# Fitting a minibinder to an arginine-rich helix

The surface covered by this binder is a helix at the C-terminal end of an ABC-type transport auxiliary lipoprotein component domain-containing protein from Sulfurovum. Arginines line the helix, with a serine and a threonine among them, and an isoleucine ends the chain. All structures and binding outcomes described here come from computation, not from measurement.

Target sequence: MKKNIAILLIALGLLSGCSSKSDFYQLHPKSAPQADSIKSKRATVIGIAEVEVAEYLRKSEVVTRLSAGRVNVHDKALWAGSLAQNIQTVLAHNISTLLPHYTFLTSPWEEPIDDKYRIYVTIDRFDGYENGKVTLQGRWSLVDKAQNSVLYSESVNYTAQGGKTLDEIVDTQSRLIDRLSRRIASRIRTRI

Starting binder sequence: NEIVEMMIQTVRGRAFYKEDILEDLEEAEESEENNKTMAELRVQIEFLISILKFLYRLRAALNQ

Modelled complex:
Amino acid sequence: MKKNIAILLIALGLLSGCSSKSDFYQLHPKSAPQADSIKSKRATVIGIAEVEVAEYLRKSEVVTRLSAGRVNVHDKALWAGSLAQNIQTVLAHNISTLLPHYTFLTSPWEEPIDDKYRIYVTIDRFDGYENGKVTLQGRWSLVDKAQNSVLYSESVNYTAQGGKTLDEIVDTQSRLIDRLSRRIASRIRTRI
Amino acid sequence: NEIVEMMIQTVRGRAFYKEDILEDLEEAEESEENNKTMAELRVQIEFLISILKFLYRLRAALNQ
């Protein structure tokens, strides 16, 4: 009698231990005030293509880097949706706030758009380290759609330090996307 | 017209240089001196951008 009760209690305890809660993370605009698009209906249209990310960044789980060759996959910490799409959305939000005289349209488009310029972004590395360091490496370009020519392109390699929790690492990652946004906006202002 | 193109390249280069300095200061440790310098750079950059926009319009008018 007592042995059967003990076995049952152990089994119930094992079943309870299988349930766990996941946390969901998003990148966010930094310090952006009310961030509406421009008010002009005839503003020049700039398209933002789908952001390309390296394969390891396509995971649902938040990944932190332990060393050059080793990562920690946080099976209970998930991106709320696609990281690539989140980067695109935050970039579009930040850049449109900085350049209110342009209209920014993000892919995918349900119908062809008549964009005069297009922005392409590729993210090769976007590492949160467990010590709170974050690195962002990638490339971006501004293309004149009518001339089918590259007006400006460059590689970026940013580093920032923040706190060590996943919340703080994601906040630091958001700061680097803000830095990239400011860089892109700066070059658009001088090139078009 | 080559003179207008030279002016564009010069003003753009100046704006680009000042924007790089601003970016470095935005990432540096905050101080009252840095905040003052950033404010001055922002004013200077806005002025250079306004000149650039004028030069782009001038170039377009000369190509008519």

The binder has 64 residues, so every residue numbered above 100 belongs to the target. Binder helix 1 presents acidic side chains to Arg179, Arg182, Arg183, Arg187 and Arg189, while helix 2 lies against Arg189, Thr190 and Ile192. Each design is made from, and compared with, the best so far, called the incumbent.

## 1. E19Q and Y56F

With E19Q and Y56F, predicted affinity increases. In binder helix 1, Glu19 forms salt bridges with target Arg187 and Arg189; Gln19 instead hydrogen-bonds to Arg187 and the Ser186 backbone. In helix 2, Phe56 gives up the tyrosine's hydrogen bond to the Thr190 backbone but rests against Thr190 and Arg191 as well as Ile192. Broader packing may repay the lost polar contacts, though neither mutation can be credited alone. This design becomes the incumbent.

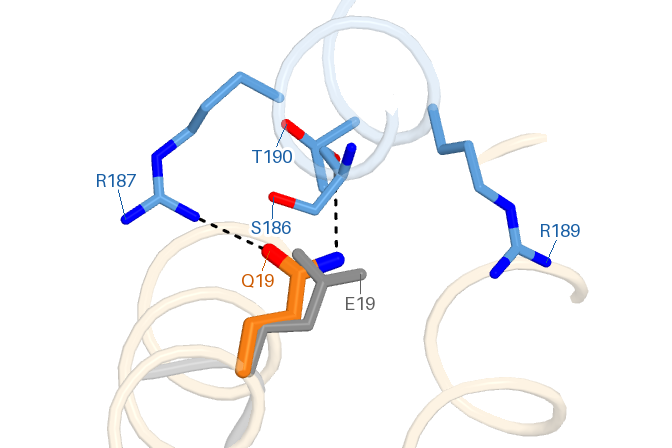
E19Q beside target Ser186, Arg187, Arg189 and Thr190, with the old side chain gray, the new one orange and the target's residues blue. Each close-up shows one of several predicted models, with close polar atoms joined by dashes; a bond that most other predictions lack is treated as absent in the text.

## 2. Q19T and I45E

Combining Q19T with I45E is predicted to be very harmful. No reliable bound arrangement emerges, so the new contacts are unknown. Threonine may be too short to replace the hydrogen bonds of Gln19. Ile45 only grazes target Arg189, but a charge there could disturb binder helix 2. Both mutations are dropped.

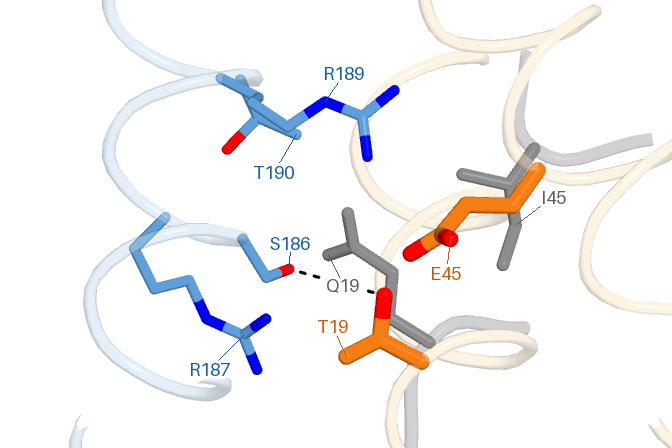
Q19T and I45E near target Ser186, Arg187, Arg189 and Thr190.

## 3. R12L, Q19L and F56R

The design carrying R12L, Q19L and F56R comes out far behind in the prediction, with its position on the target uncertain. The leucines cannot make the side-chain hydrogen bonds that Arg12 offers the Thr190 backbone and Gln19 offers Ser186 and Arg187. Arg56 puts positive charge where a ring lay against target Arg191. Any of these could contribute, and the incumbent stays.

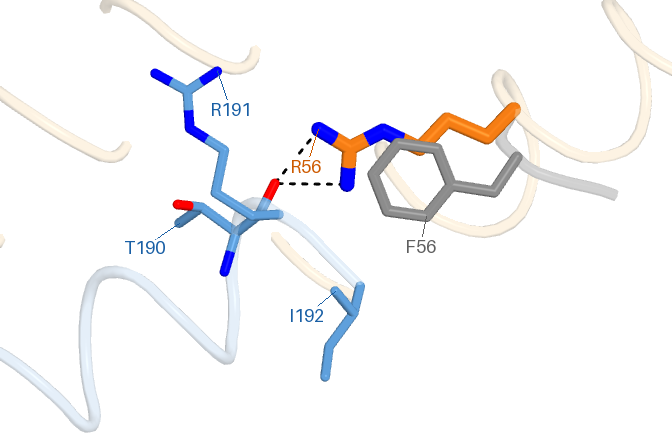
F56R near target Thr190, Arg191 and Ile192.

## 4. D20E and E23Q

Predicted binding is greatly reduced by D20E with E23Q, and the model finds no convincing complex. In the incumbent, helix 1 residues Asp20 and Glu23 both pair with target Arg183, and Asp20 also pairs with Arg187. Lengthening one acid while neutralizing the other plausibly disrupts this network. Neither change is kept.

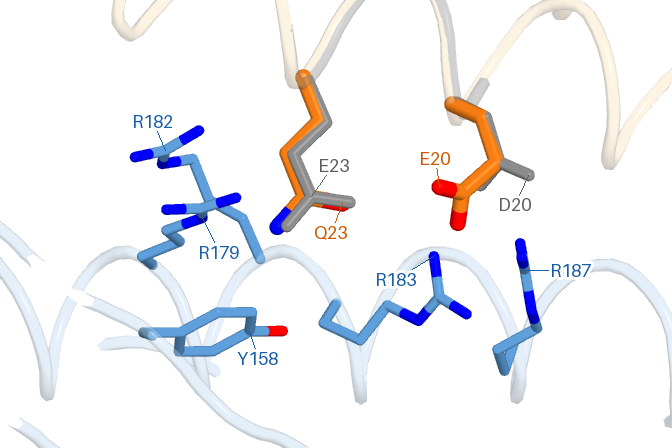
D20E and E23Q, overlaid on the earlier design's pose, with target Arg179, Arg182, Arg183 and Arg187.

## 5. E27N and K53A

After E27N and K53A, the modelled interaction gets much weaker. Binder Glu27 lies against Arg179 and forms a salt bridge with Arg182, while Lys53 hydrogen-bonds to the Ile192 backbone. Asparagine lacks the charge and alanine the donor, so opposite ends of the interface may loosen together. The binder cannot be placed reliably, and the incumbent stands.

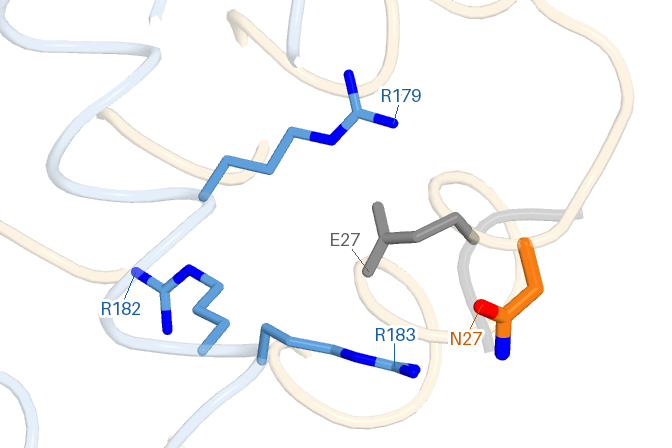
E27N near target Arg179, Arg182 and Arg183.

## 6. R12K and L52V

R12K and L52V together lower predicted affinity sharply. Both look conservative, yet no dependable binding mode remains. Lysine may not reproduce the hydrogen bond from binder Arg12 to the Thr190 backbone, and valine may fall short of Thr190, which Leu52 touches. The design is set aside.

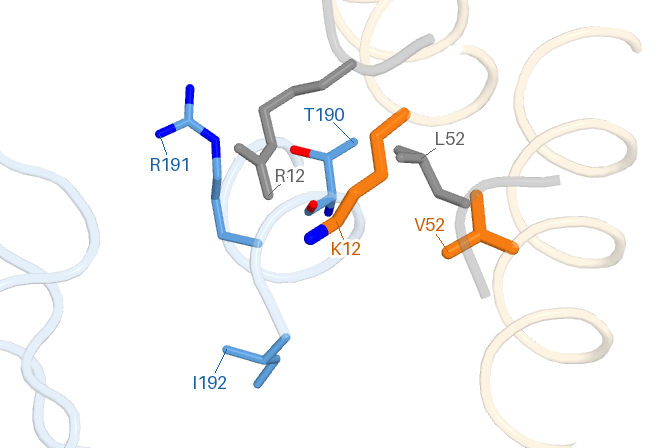
R12K and L52V near target Thr190, Arg191 and Ile192.

## 7. F16Y

The single mutation F16Y is predicted to be helpful. Phe16, in binder helix 1, sits against target Tyr152, Arg187 and Thr190. Tyrosine keeps these contacts and adds a hydrogen bond to Arg191. Since only a hydroxyl is added, the position appears to reward a group that can engage its polar neighbors. Tyr16 enters the incumbent.

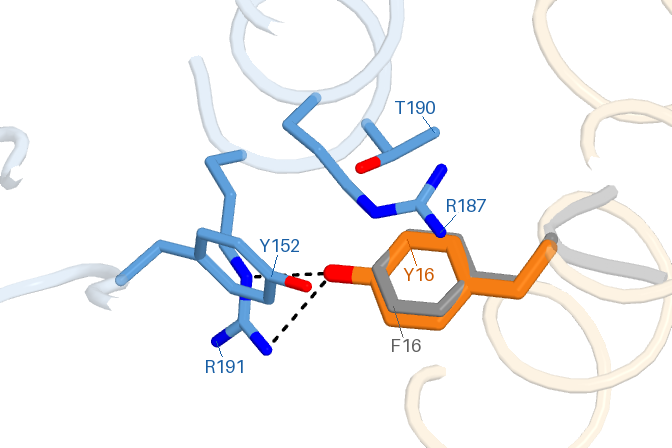
F16Y among target Tyr152, Arg187, Thr190 and Arg191.

## 8. A15T and E27R

Predicted affinity decreases steeply with A15T and E27R, leaving the bound arrangement unresolved. Binder Ala15 only brushes Thr190, and a β-branched threonine suits a helix less well. Arg27 replaces the acid paired with target Arg182, probably turning attraction into repulsion. Their effects cannot be separated, and both are discarded.

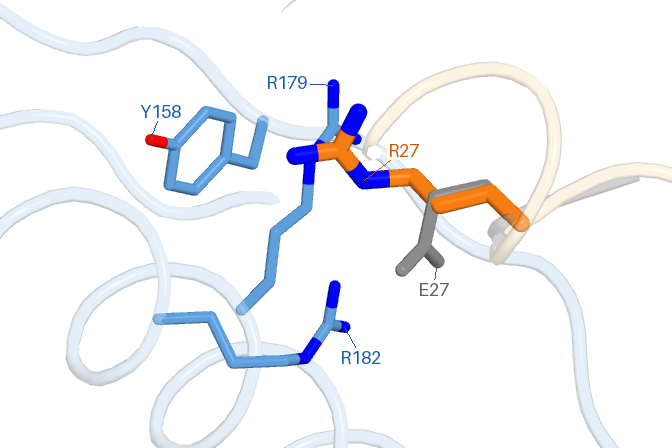
E27R, overlaid on the earlier design's pose, with target Tyr158, Arg179 and Arg182.

## 9. Y16Q and K53H

Y16Q with K53H comes out ahead in the prediction. Gln16 loses the tyrosine's contacts with Tyr152 and Arg191, but stays against Arg187 and Thr190 and hydrogen-bonds to the latter. Lys53 by now makes only glancing target contacts, whereas His53 hydrogen-bonds to the Arg189 backbone. Histidine also brings less positive charge to this basic surface, which may help. The pair is carried forward.

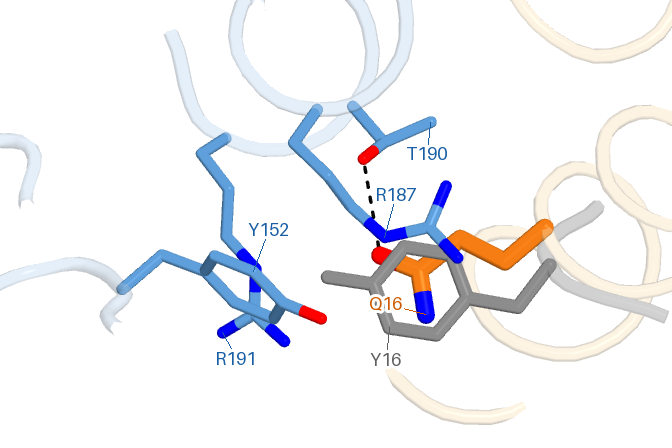
Y16Q among target Tyr152, Arg187, Thr190 and Arg191.

## 10. Q19E and F56Y

Restoring the starting residues through Q19E and F56Y makes the modelled interaction far weaker. Glu19 gains a salt bridge with target Arg189 but loses the hydrogen bond to Arg187. Tyr56 hydrogen-bonds to the Thr190 backbone at the expense of packing against Thr190 and Arg191. The direction agrees with design 1, though the contacts hardly explain the size of the drop. Gln19 and Phe56 remain.

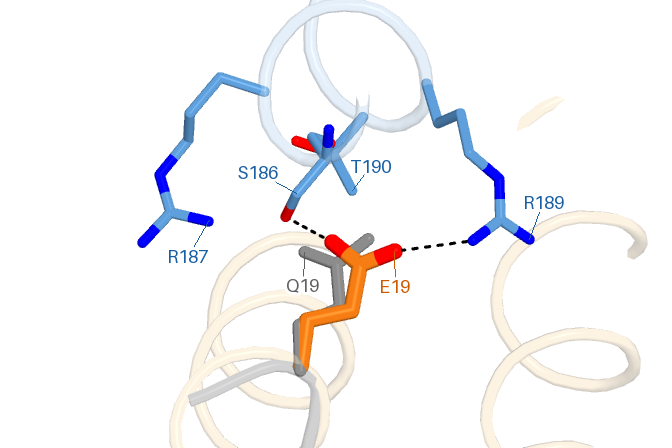
Q19E beside target Ser186, Arg187, Arg189 and Thr190.

## 11. I49L and L52F

For I49L with L52F, predicted binding is strongly reduced, and no trustworthy complex appears. In the incumbent's helix 2, Ile49 rests on target Arg189 and Leu52 on Thr190. Changing the branching of one and the bulk of the other may spoil a close fit. Neither mutation is retained.

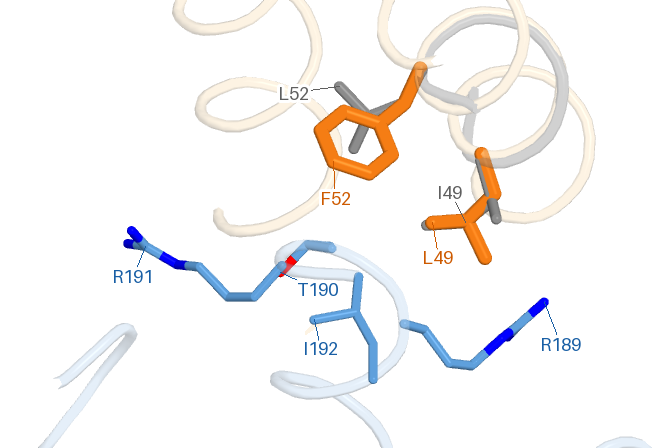
I49L and L52F, overlaid on the earlier design's pose, with target Arg189, Thr190, Arg191 and Ile192.

## 12. E26K

On its own, E26K is predicted to be very harmful. Glu26, in binder helix 1, forms a salt bridge with target Arg182; Lys26 instead brings a like charge close to it. Glu23 switches from Arg183 to Arg182, and Gln19 loses its hydrogen bond to the Ser186 backbone. Repulsion thus seems to unsettle neighboring contacts too, and the new hydrogen bond from Gln16 to Arg191 does not compensate. Glu26 stays.

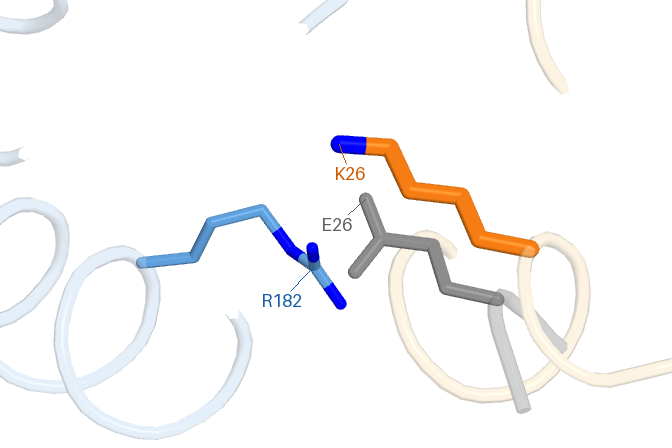
E26K beside target Arg182.

## 13. Q16D, Q19F and K36E

Predicted binding is improved by Q16D, Q19F and K36E. Asp16 keeps the hydrogen bond to target Thr190 and adds salt bridges with Arg187 and Arg191. Phe19 trades hydrogen bonding for a ring laid across Ser186 and Thr190. Position 36, in helix 2, has no lasting target contact either way, though glutamate makes the binder more negative. His53 loses its bond to Arg189, and Phe56 its contact with Thr190. Charge pairing and packing plausibly outweigh these losses, and the mutations enter the incumbent as a group.

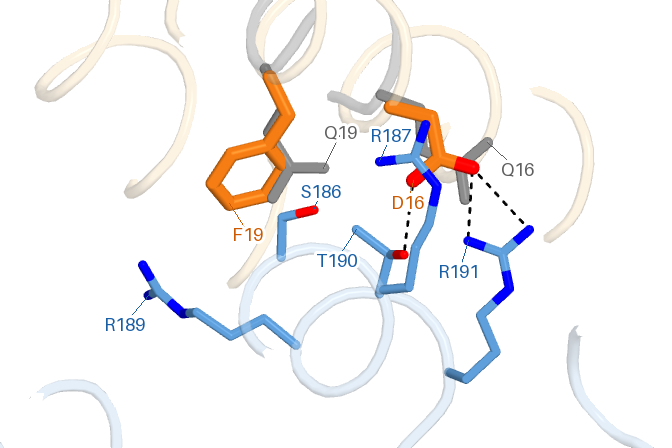
Q16D and Q19F with target Ser186, Arg187, Arg189, Thr190 and Arg191.

## 14. I49L

I49L alone is predicted to be harmless, with no clear gain. Leucine covers target Arg189 and Thr190 just as isoleucine does, and binder His53 regains its hydrogen bond to the Arg189 backbone. This shifts suspicion in design 11 toward L52F, although the surrounding sequence has since changed. The incumbent keeps Ile49.

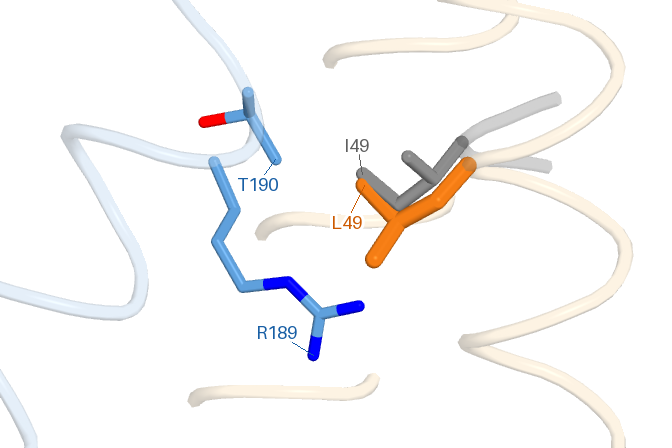
I49L against target Arg189 and Thr190.

## 15. E27P and F56Q

With E27P and F56Q, predicted affinity decreases. Pro27 loses the glutamate's contacts with Arg179 and Arg182 and may distort helix 1, although binder Asp24 now pairs with Arg179. Gln56 scarcely reaches Ile192, where the ring lay against both it and Arg191. His53 also loses a hydrogen bond to the Ile192 backbone. Both ends of the interface appear to suffer, and the incumbent holds.

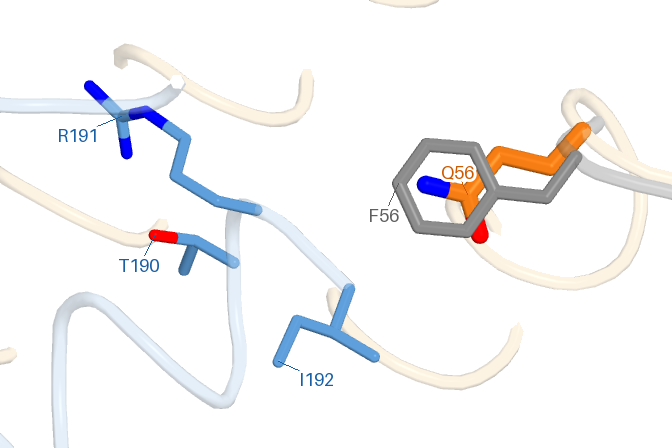
F56Q near target Thr190, Arg191 and Ile192.

## 16. E27P and L52F

E27P paired with L52F comes out behind in the prediction. Pro27 again makes no sustained target contact. Phe52 reaches Arg191 as well as Thr190, but binder Phe56 loses Arg191 and Ile192, and His53 loses its bond to Ile192. The larger side chain may displace its neighbors, though the proline prevents firm attribution. The design is not kept.

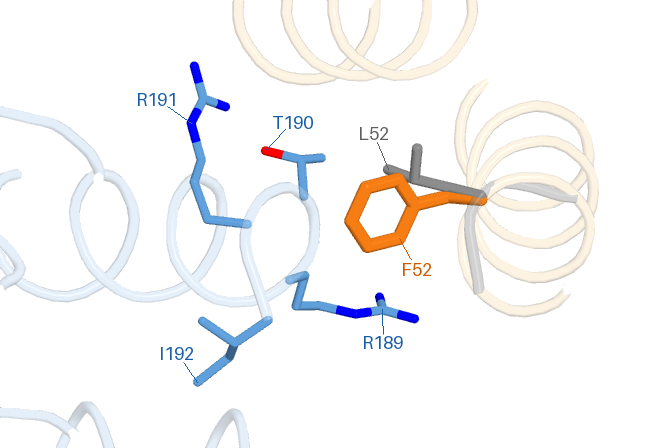
L52F near target Arg189, Thr190, Arg191 and Ile192.

## 17. E26Q and F56Y

Predicted binding is essentially unchanged by E26Q with F56Y. Gln26 stays against target Arg182, with a hydrogen bond replacing the salt bridge. Tyr56 retains contact with Arg191 and Ile192 and hydrogen-bonds to the Thr190 backbone. Both seem tolerated, unless their effects cancel, which hints that Glu19 is the larger problem in design 10. The incumbent remains.

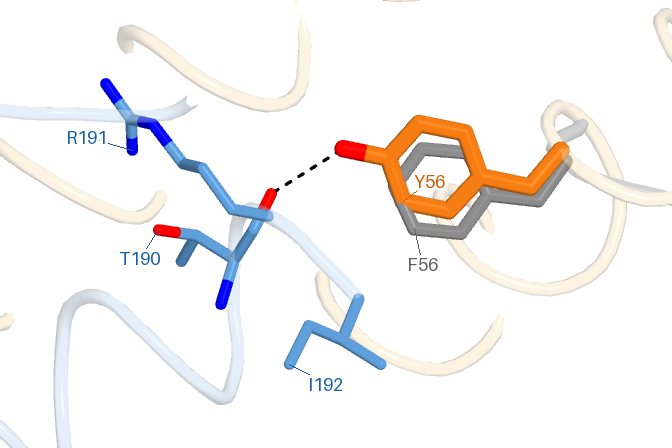
F56Y near target Thr190, Arg191 and Ile192.

## What this target wants from a binder

Design 13 is the best overall, differing from the start by F16D, E19F, K36E, K53H and Y56F. It comes out far ahead of the start in the prediction, with a confidently modelled interface.

Final binder sequence: NEIVEMMIQTVRGRADYKFDILEDLEEAEESEENNETMAELRVQIEFLISILHFLFRLRAALNQ

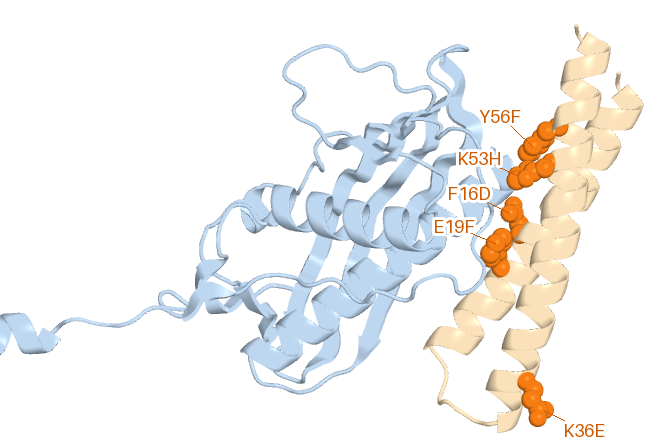
The final complex, with the target pale blue, the binder pale orange and side chains that differ from the start shown as orange spheres.

The predictions favor an acidic face on binder helix 1. Asp20 and Glu23 meet target Arg183, Asp20 also meets Arg187, and Glu26 and Glu27 meet Arg182, while Glu46 in helix 2 pairs with Arg189. Binder position 16 does best with a polar group, and the final aspartate engages Arg187, Thr190 and Arg191. Yet not every site calls for an acid: position 19, over Ser186, carries glutamine or phenylalanine in the improved designs, and glutamine appears acceptable at 26.

Around target Thr190 and the chain end, the predictions favor close packing and backbone hydrogen bonds. The binder supplies these with Arg12, isoleucine or leucine at 49, Leu52, His53 and an aromatic ring at 56.

The clearest thing to avoid is positive charge facing Arg182. Designs that alter Asp20 and Glu23, replace Arg12 or Glu27, resize Leu52 or remove the ring at 56 are also predicted to bind more weakly, although each of those warnings rests on mutations made in combination.